Designing a minibinder for a CdiI C-terminal domain-containing protein from Actinomycetes

Target sequence: MDLIFWTVADYSRSWERALRELEASDNSTSCLISSITDPETANFIFCWPIYREGESVHVQNSIIFLDGLEEEFNPQEPWRYVEARSLVDEDGNQISEWSTTVSEVRRFRESIGGQ

Starting binder sequence: NNFSFFFKNSFNLSAYLFLKGLAESFIETIKNFAKRTGSEEAKELIEEVEKAFEEADEEIKKDENALEDYMKALLKAPQKFHELIEDYYKKKKQ

The predicted pose of the binder on its target:
Amino acid sequence: MDLIFWTVADYSRSWERALRELEASDNSTSCLISSITDPETANFIFCWPIYREGESVHVQNSIIFLDGLEEEFNPQEPWRYVEARSLVDEDGNQISEWSTTVSEVRRFRESIGGQ
Amino acid sequence: NNFSFFFKNSFNLSAYLFLKGLAESFIETIKNFAKRTGSEEAKELIEEVEKAFEEADEEIKKDENALEDYMKALLKAPQKFHELIEDYYKKKKQ
Repeated sequence: MDLIFWTVADYSRSWERALRELEASDNSTSCLISSITDPETANFIFCWPIYREGESVHVQNSIIFLDGLEEEFNPQEPWRYVEARSLVDEDGNQISEWSTTVSEVRRFRESIGGQ
Repeated sequence: NNFSFFFKNSFNLSAYLFLKGLAESFIETIKNFAKRTGSEEAKELIEEVEKAFEEADEEIKKDENALEDYMKALLKAPQKFHELIEDYYKKKKQ
């Protein structure tokens, strides 16, 4: 099964931009788009929301529902659609989360950025 | 023998660990969906995804250019799960 809308290069460019957003402040929020199809026909996209707390970085999995947005979805700034960090969803289910550091995120961003 | 020679270079290790974290987190999400819904398709996807990541792990140890292939494997899993979720909710709207 091949990727159907974005290429790996498209995801890498989007991820590089999103990880740079974490440098904006000590408590920045961003996300990595994990699955996107044509926003004009798609109902939702998948992402890994990323929450910075000082030197700690927490990563979850989430869905952005496109048919509920007041404006056209902007894949250049996906972090605009990410909700505040929570450990439980609206149904009371635990949200899976793993953690890393700002240093590891920066090293990863540099590895995919090519510069 | 040099430690950095053994791993080829340190950026590959850091990139690998980050991608592995994303992959493991995502597999857990599929497992939770399978538990909540009983979906046999989700159970089959878990096995397929775990196998694909094991194969990609073996390749990245052999070739520094395998990072892109690892990312491709990582992105196919969310795409397959995306399609599974669309089918699941499509049926519930009927």

Every binding outcome here is a prediction drawn from computed structures of the complex; neither has been measured.

Step 1. What does F11M/F18A/S25T, in the binder's first helix, do to the starting design, our initial reference? Prediction: affinity falls in silico. A18 still touches target W98 and F108 but cannot reach L32 as phenylalanine did. T25 hydrogen-bonds to target W48 instead of N61, and M11 shifts from target S111 to E110. Lost hydrophobic bulk may contribute, though no change is tested alone.

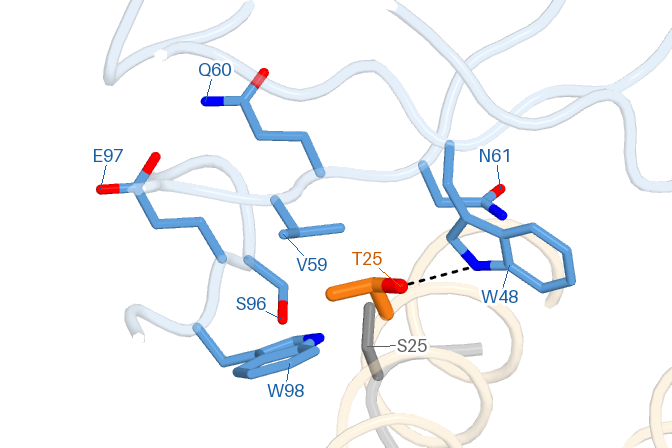
S25T near target W48, Q60, N61 and E97, with the old side chain gray, the new one orange and target residues blue. Throughout, dashed lines are the polar contacts of just the one model drawn; the text counts only contacts that most of the models share.

Step 2. How does F18L/G21N/T29L fare in the same helix? Prediction: it performs about as well as the reference, which stays. L18 retains only target F108. N21 lies against target W98 without glycine's backbone hydrogen bond, while L29 gives up a hydrogen bond to target N61 and meets F46. New nonpolar contact may offset the losses.

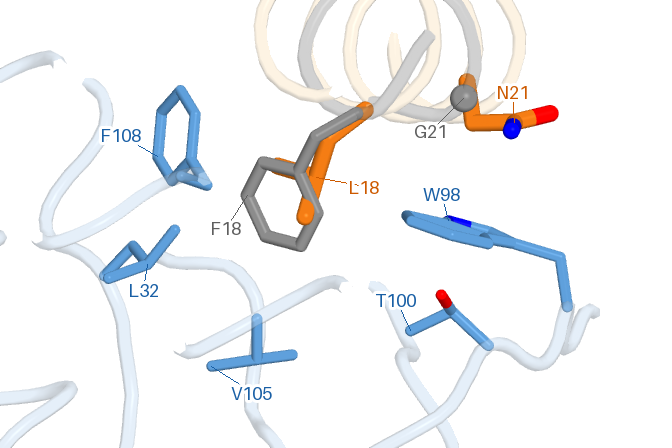
F18L/G21N beside target L32, W98 and F108.

Step 3. What about F3Y/F11N/T29E? Prediction: the design is expected to be a stronger binder and becomes the reference. Loop position 3 has no lasting target contact either way. N11 leaves target S111 and only grazes R107, and E29 rests on target N61 without threonine's hydrogen bond. Binder M71 does pick up target Y11, but the contacts offer little explanation for the gain.

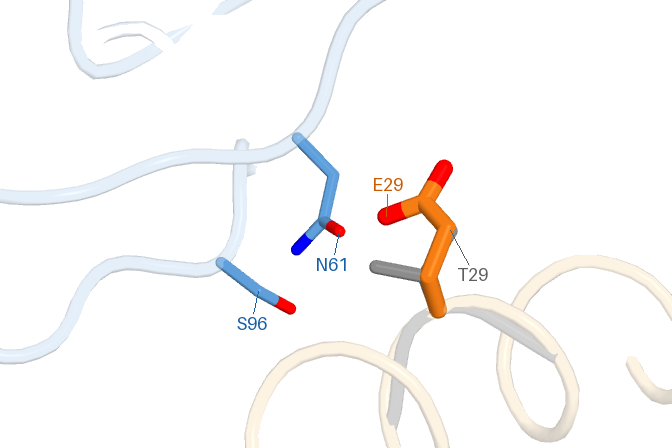
T29E with target N61 and S96.

Step 4. Do the larger side chains of F18Y/K72R/L74Y suit the site? Prediction: the design badly underperforms in silico. Y18 keeps phenylalanine's partners, target L32, W98, T100 and F108, but brings a hydroxyl into largely nonpolar surroundings. In the binder's third helix, R72 loses lysine's salt bridge to target D2, and Y74 loses leucine's contact with target W48. Any of these could be costly.

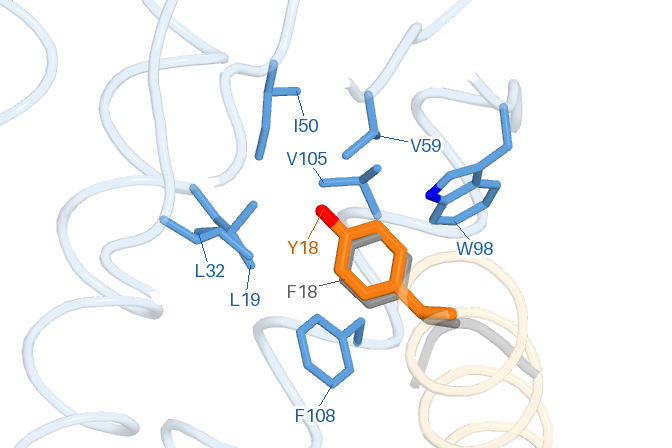
F18Y among target L32, W98, V105 and F108.

Step 5. What follows from F18L/E28A/K72R? Prediction: a weaker binder is expected. L18 touches target V105 and F108 but leaves L32, W98 and T100. R72 again lacks the salt bridge to target D2, and position 28 only skims target S96 before and after. Since F18L was tolerated in step 2, the lost bridge is a plausible cause, though the backgrounds differ.

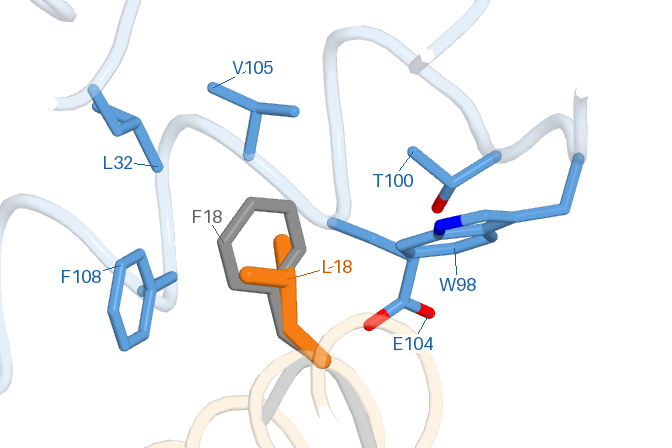
F18L surrounded by target L32, W98, T100, V105 and F108.

Step 6. How does L19V/L75A/H82F compare with the reference? Prediction: affinity falls steeply in silico, and no reliable bound arrangement emerges. In the reference, both leucines meet target W15, with L19 also reaching F108 and L75 reaching L3, Y11 and S34. H82 hydrogen-bonds to target S35. Shortening both leucines may hollow out the hydrophobic interface, but the new contacts are unknown.

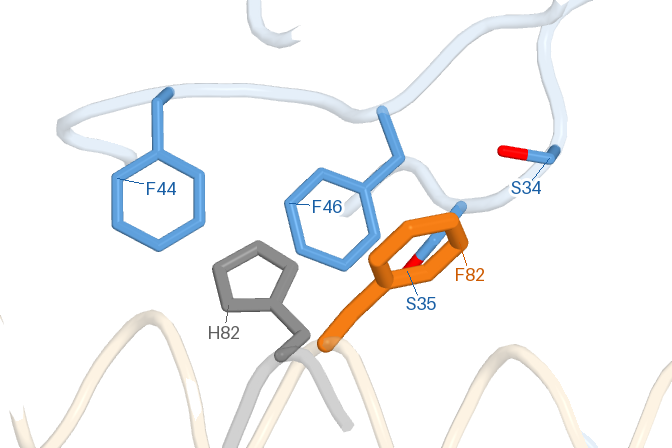
H82F, laid onto the earlier design's pose, near target S35, F44 and F46.

Step 7. What does E68D/L74W/K76T do in the third helix? Prediction: the design is expected to be a much weaker binder. T76 loses lysine's hydrogen bond to the backbone of target M1, and D68 drops a marginal contact with target V8. W74 still meets target W48. Taken with step 4, this suggests that a large ring may fit position 74 poorly.

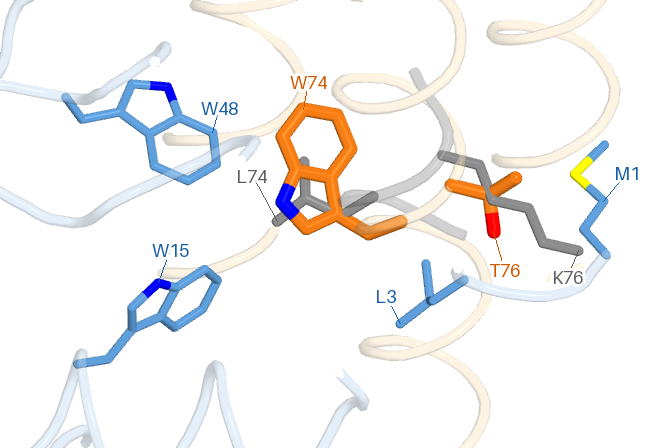
L74W/K76T near target M1, L3, W15 and W48.

Step 8. And L22N/F26L/N32L in the first helix? Prediction: it underperforms by a wide margin in silico. L22 lay against target W15, W48 and W98; N22 hydrogen-bonds to W98 but loses W15. L26 leaves target F46, and L32 moves from the edge of target S96 to Q94. A polar amide is probably a poor substitute for leucine among tryptophans.

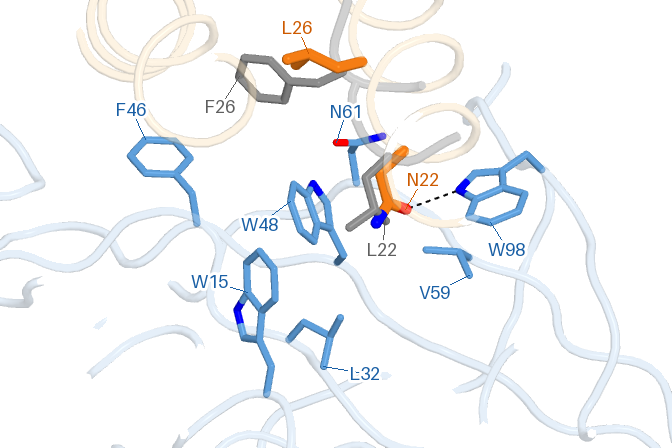
L22N/F26L with target W15, F46, W48, N61 and W98.

Step 9. What is the effect of E29N/K72Y/H82F? Prediction: modelled affinity falls. N29 adds a hydrogen bond to target N61. Y72 trades the salt bridge to target D2 for hydrogen bonds to the M1 and L3 backbone, while F82 adds target I45 but loses the hydrogen bond to S35. Binder S25 and Q79 also lose backbone hydrogen bonds. The new interactions apparently do not repay the old.

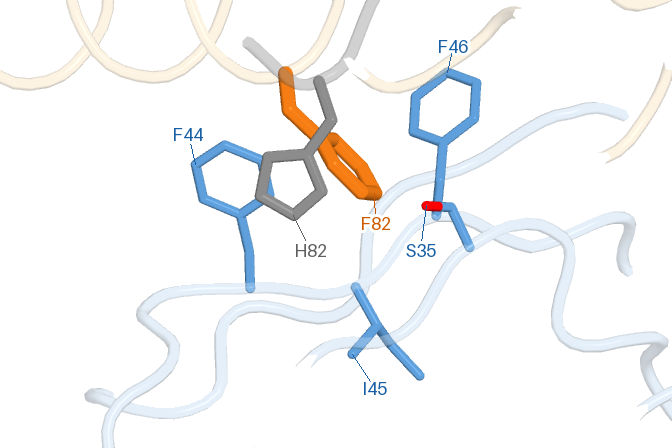
F82, from H82F, against target S35, F44, I45 and F46.

Step 10. Where does L19I/G21D/L22N lead? Prediction: a far weaker binder is expected, and its placement on the target is uncertain. The original leucines both touched target W15, and G21 made a backbone hydrogen bond to target W98. Branching near the backbone at 19 and polarity at 21 and 22 may disrupt this aromatic patch, but there are no dependable contacts to check.

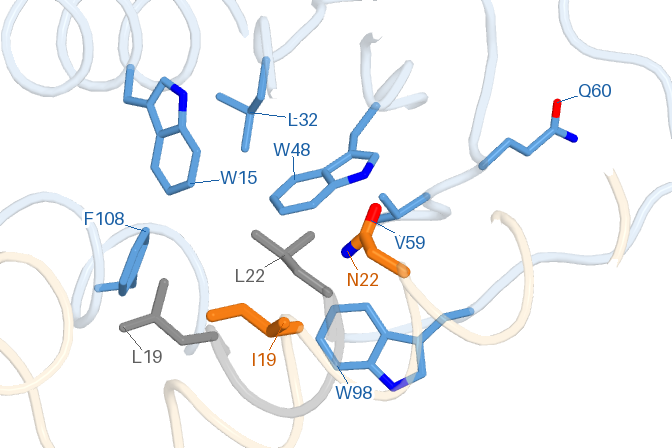
L19I/L22N with target W15, W48, W98 and F108.

Step 11. How does G21R/F26L/Y89M perform? Prediction: it outperforms in silico and takes over as the reference. R21 replaces glycine's backbone hydrogen bond with side-chain contact on target W98, and arginine generally suits an aromatic face. M89 reaches target F44 and F65, where tyrosine had no stable partner. L26 leaves target F46 and only brushes W48 and N61. The added packing may explain the gain, though the three changes share credit.

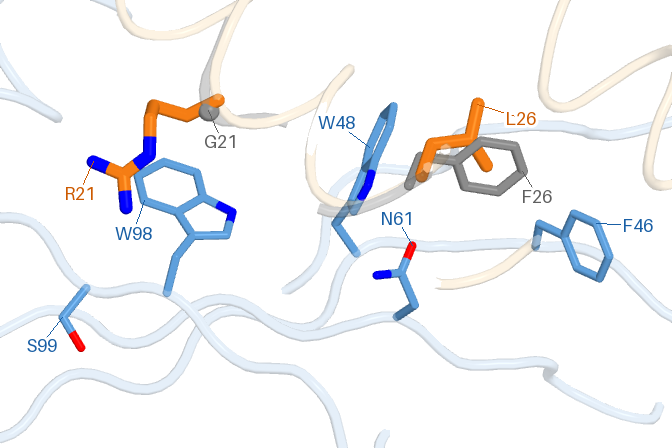
G21R/F26L near target F46, W48, N61 and W98.

Step 12. What happens with P78V/K80Q/H82L in the third helix? Prediction: modelled affinity is essentially unchanged, so the reference stands. V78 extends proline's contact with target S34 to S35, F46 and W48. L82 loses histidine's hydrogen bonds to target S35 and the F44 backbone but adds contact with I45. Q80 loses a faint touch on target M1. Broader packing may balance the missing hydrogen bonds.

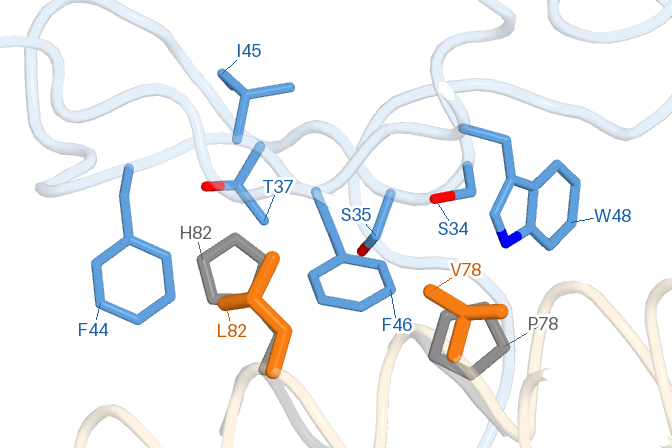
P78V/H82L facing target S34, S35, F44, I45, F46 and W48.

Step 13. What does S10I/M71R/Q79I bring? Prediction: affinity drops sharply in silico. M71 nestled among target V8, Y11, S12 and W15, whereas charged R71 leaves them and grazes S111 and I112. I79 cannot reproduce glutamine's hydrogen bonds to the backbone of target D2 and I4. Position 10 stays at the fringe of target R107, so the other two changes are likelier causes.

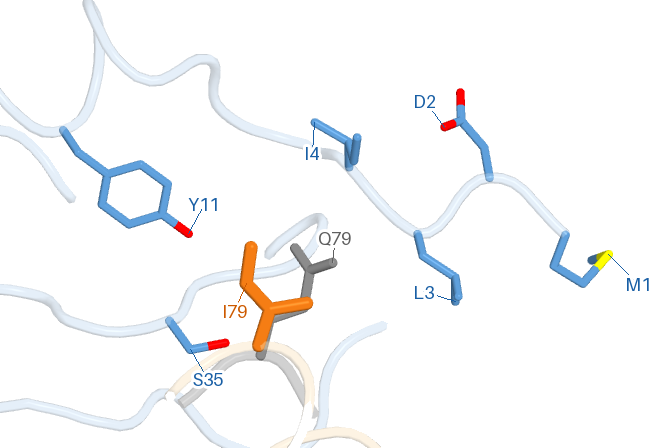
Q79I beside target D2, L3, I4 and S35.

Step 14. How does E28L/E29F/E83P compare? Prediction: it is level with the reference in silico and is not kept. F29 adds target F46, S62 and I63 to glutamate's contact with N61. L28 gives up a hydrogen bond to target S96, and P83 loses slight contact with target M1 and I4. Proline also tends to strain helices, so gains and costs may cancel.

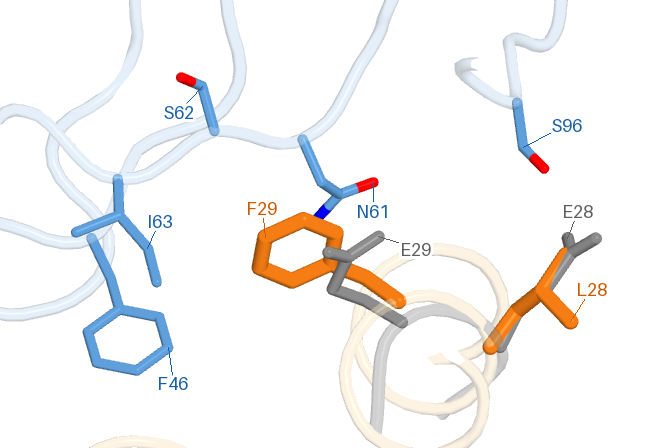
E28L/E29F near target F46, N61, S62, I63 and S96.

Step 15. What comes of the charge changes in E28R/Q79R/I85E? Prediction: a much weaker binder is expected. R79 loses the hydrogen bonds to the backbone of target D2 and I4, as isoleucine did. E85 abandons target F44 and F46, nonpolar rings that offer a carboxylate little. R28 loses the hydrogen bond to target S96. Each loss could contribute.

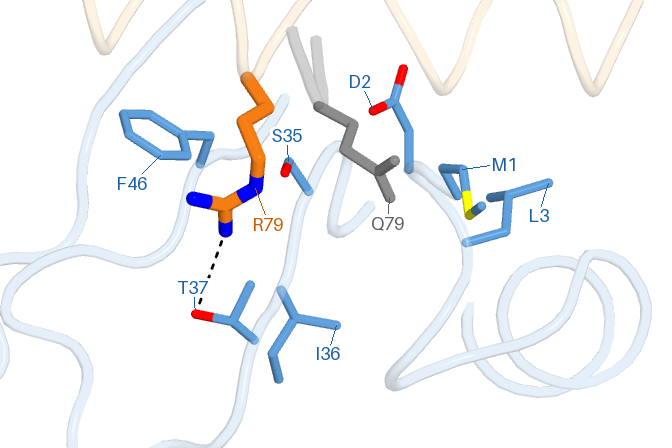
Q79R with target D2, L3, S35, T37 and F46.

Step 16. What does L26D/E29I/L75F do? Prediction: it underperforms in silico, leaving the reference in place. D26 hydrogen-bonds to target N61 but sets a charge against W48, and I29 keeps the contact with N61. F75 meets the same target residues as leucine: L3, V8, Y11 and W15. Nearby binder M71 loses target Y11 and S12, which may reflect crowding by the ring.

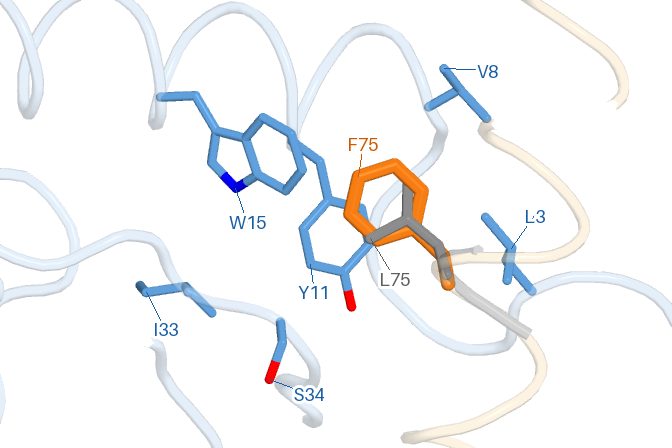
L75F among target L3, V8, Y11 and W15.

The best design is that of step 11, which carries F3Y/F11N/G21R/F26L/T29E/Y89M. It has a confidently modelled interface and is predicted to bind far more strongly than the start.

Final binder sequence: NNYSFFFKNSNNLSAYLFLKRLAESLIEEIKNFAKRTGSEEAKELIEEVEKAFEEADEEIKKDENALEDYMKALLKAPQKFHELIEDYMKKKKQ

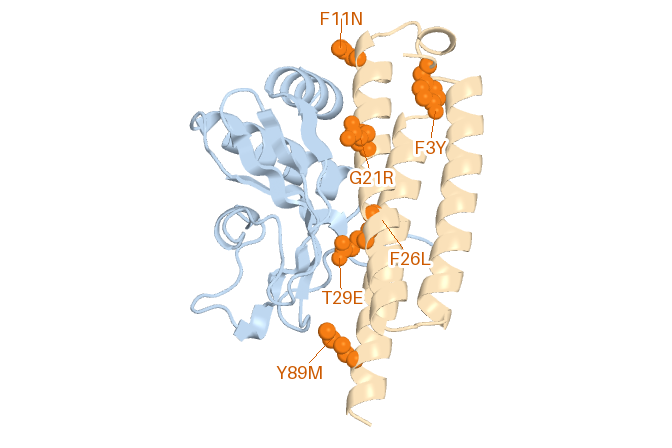
The whole final complex, with the target pale blue, the binder pale orange and side chains that differ from the start as orange spheres.

For this target, the predictions favor two helices that cover its aromatic residues with well-fitting nonpolar side chains. In the binder's first helix, F18, L19 and L22 cover target W15, W48, W98 and F108, with R21 lying on W98. In the third, M71 and L75 sit by target V8, Y11 and W15, L74 meets W48, and F81, I85 and M89 cover F44, F46 and F65.

The favored polar partners are binder K72 for target D2, K76 and Q79 for the target's N-terminal backbone, and S25 for target N61. Binder positions 29, 78 and 82 look more flexible, accepting nonpolar replacements in some combinations.

Because changes always came in groups, the cautions are inferences. The predictions argue against polar or charged residues at binder positions 22, 71 and 85, large rings at 74, replacing the leucines at 19 and 75, and giving up K72 or Q79.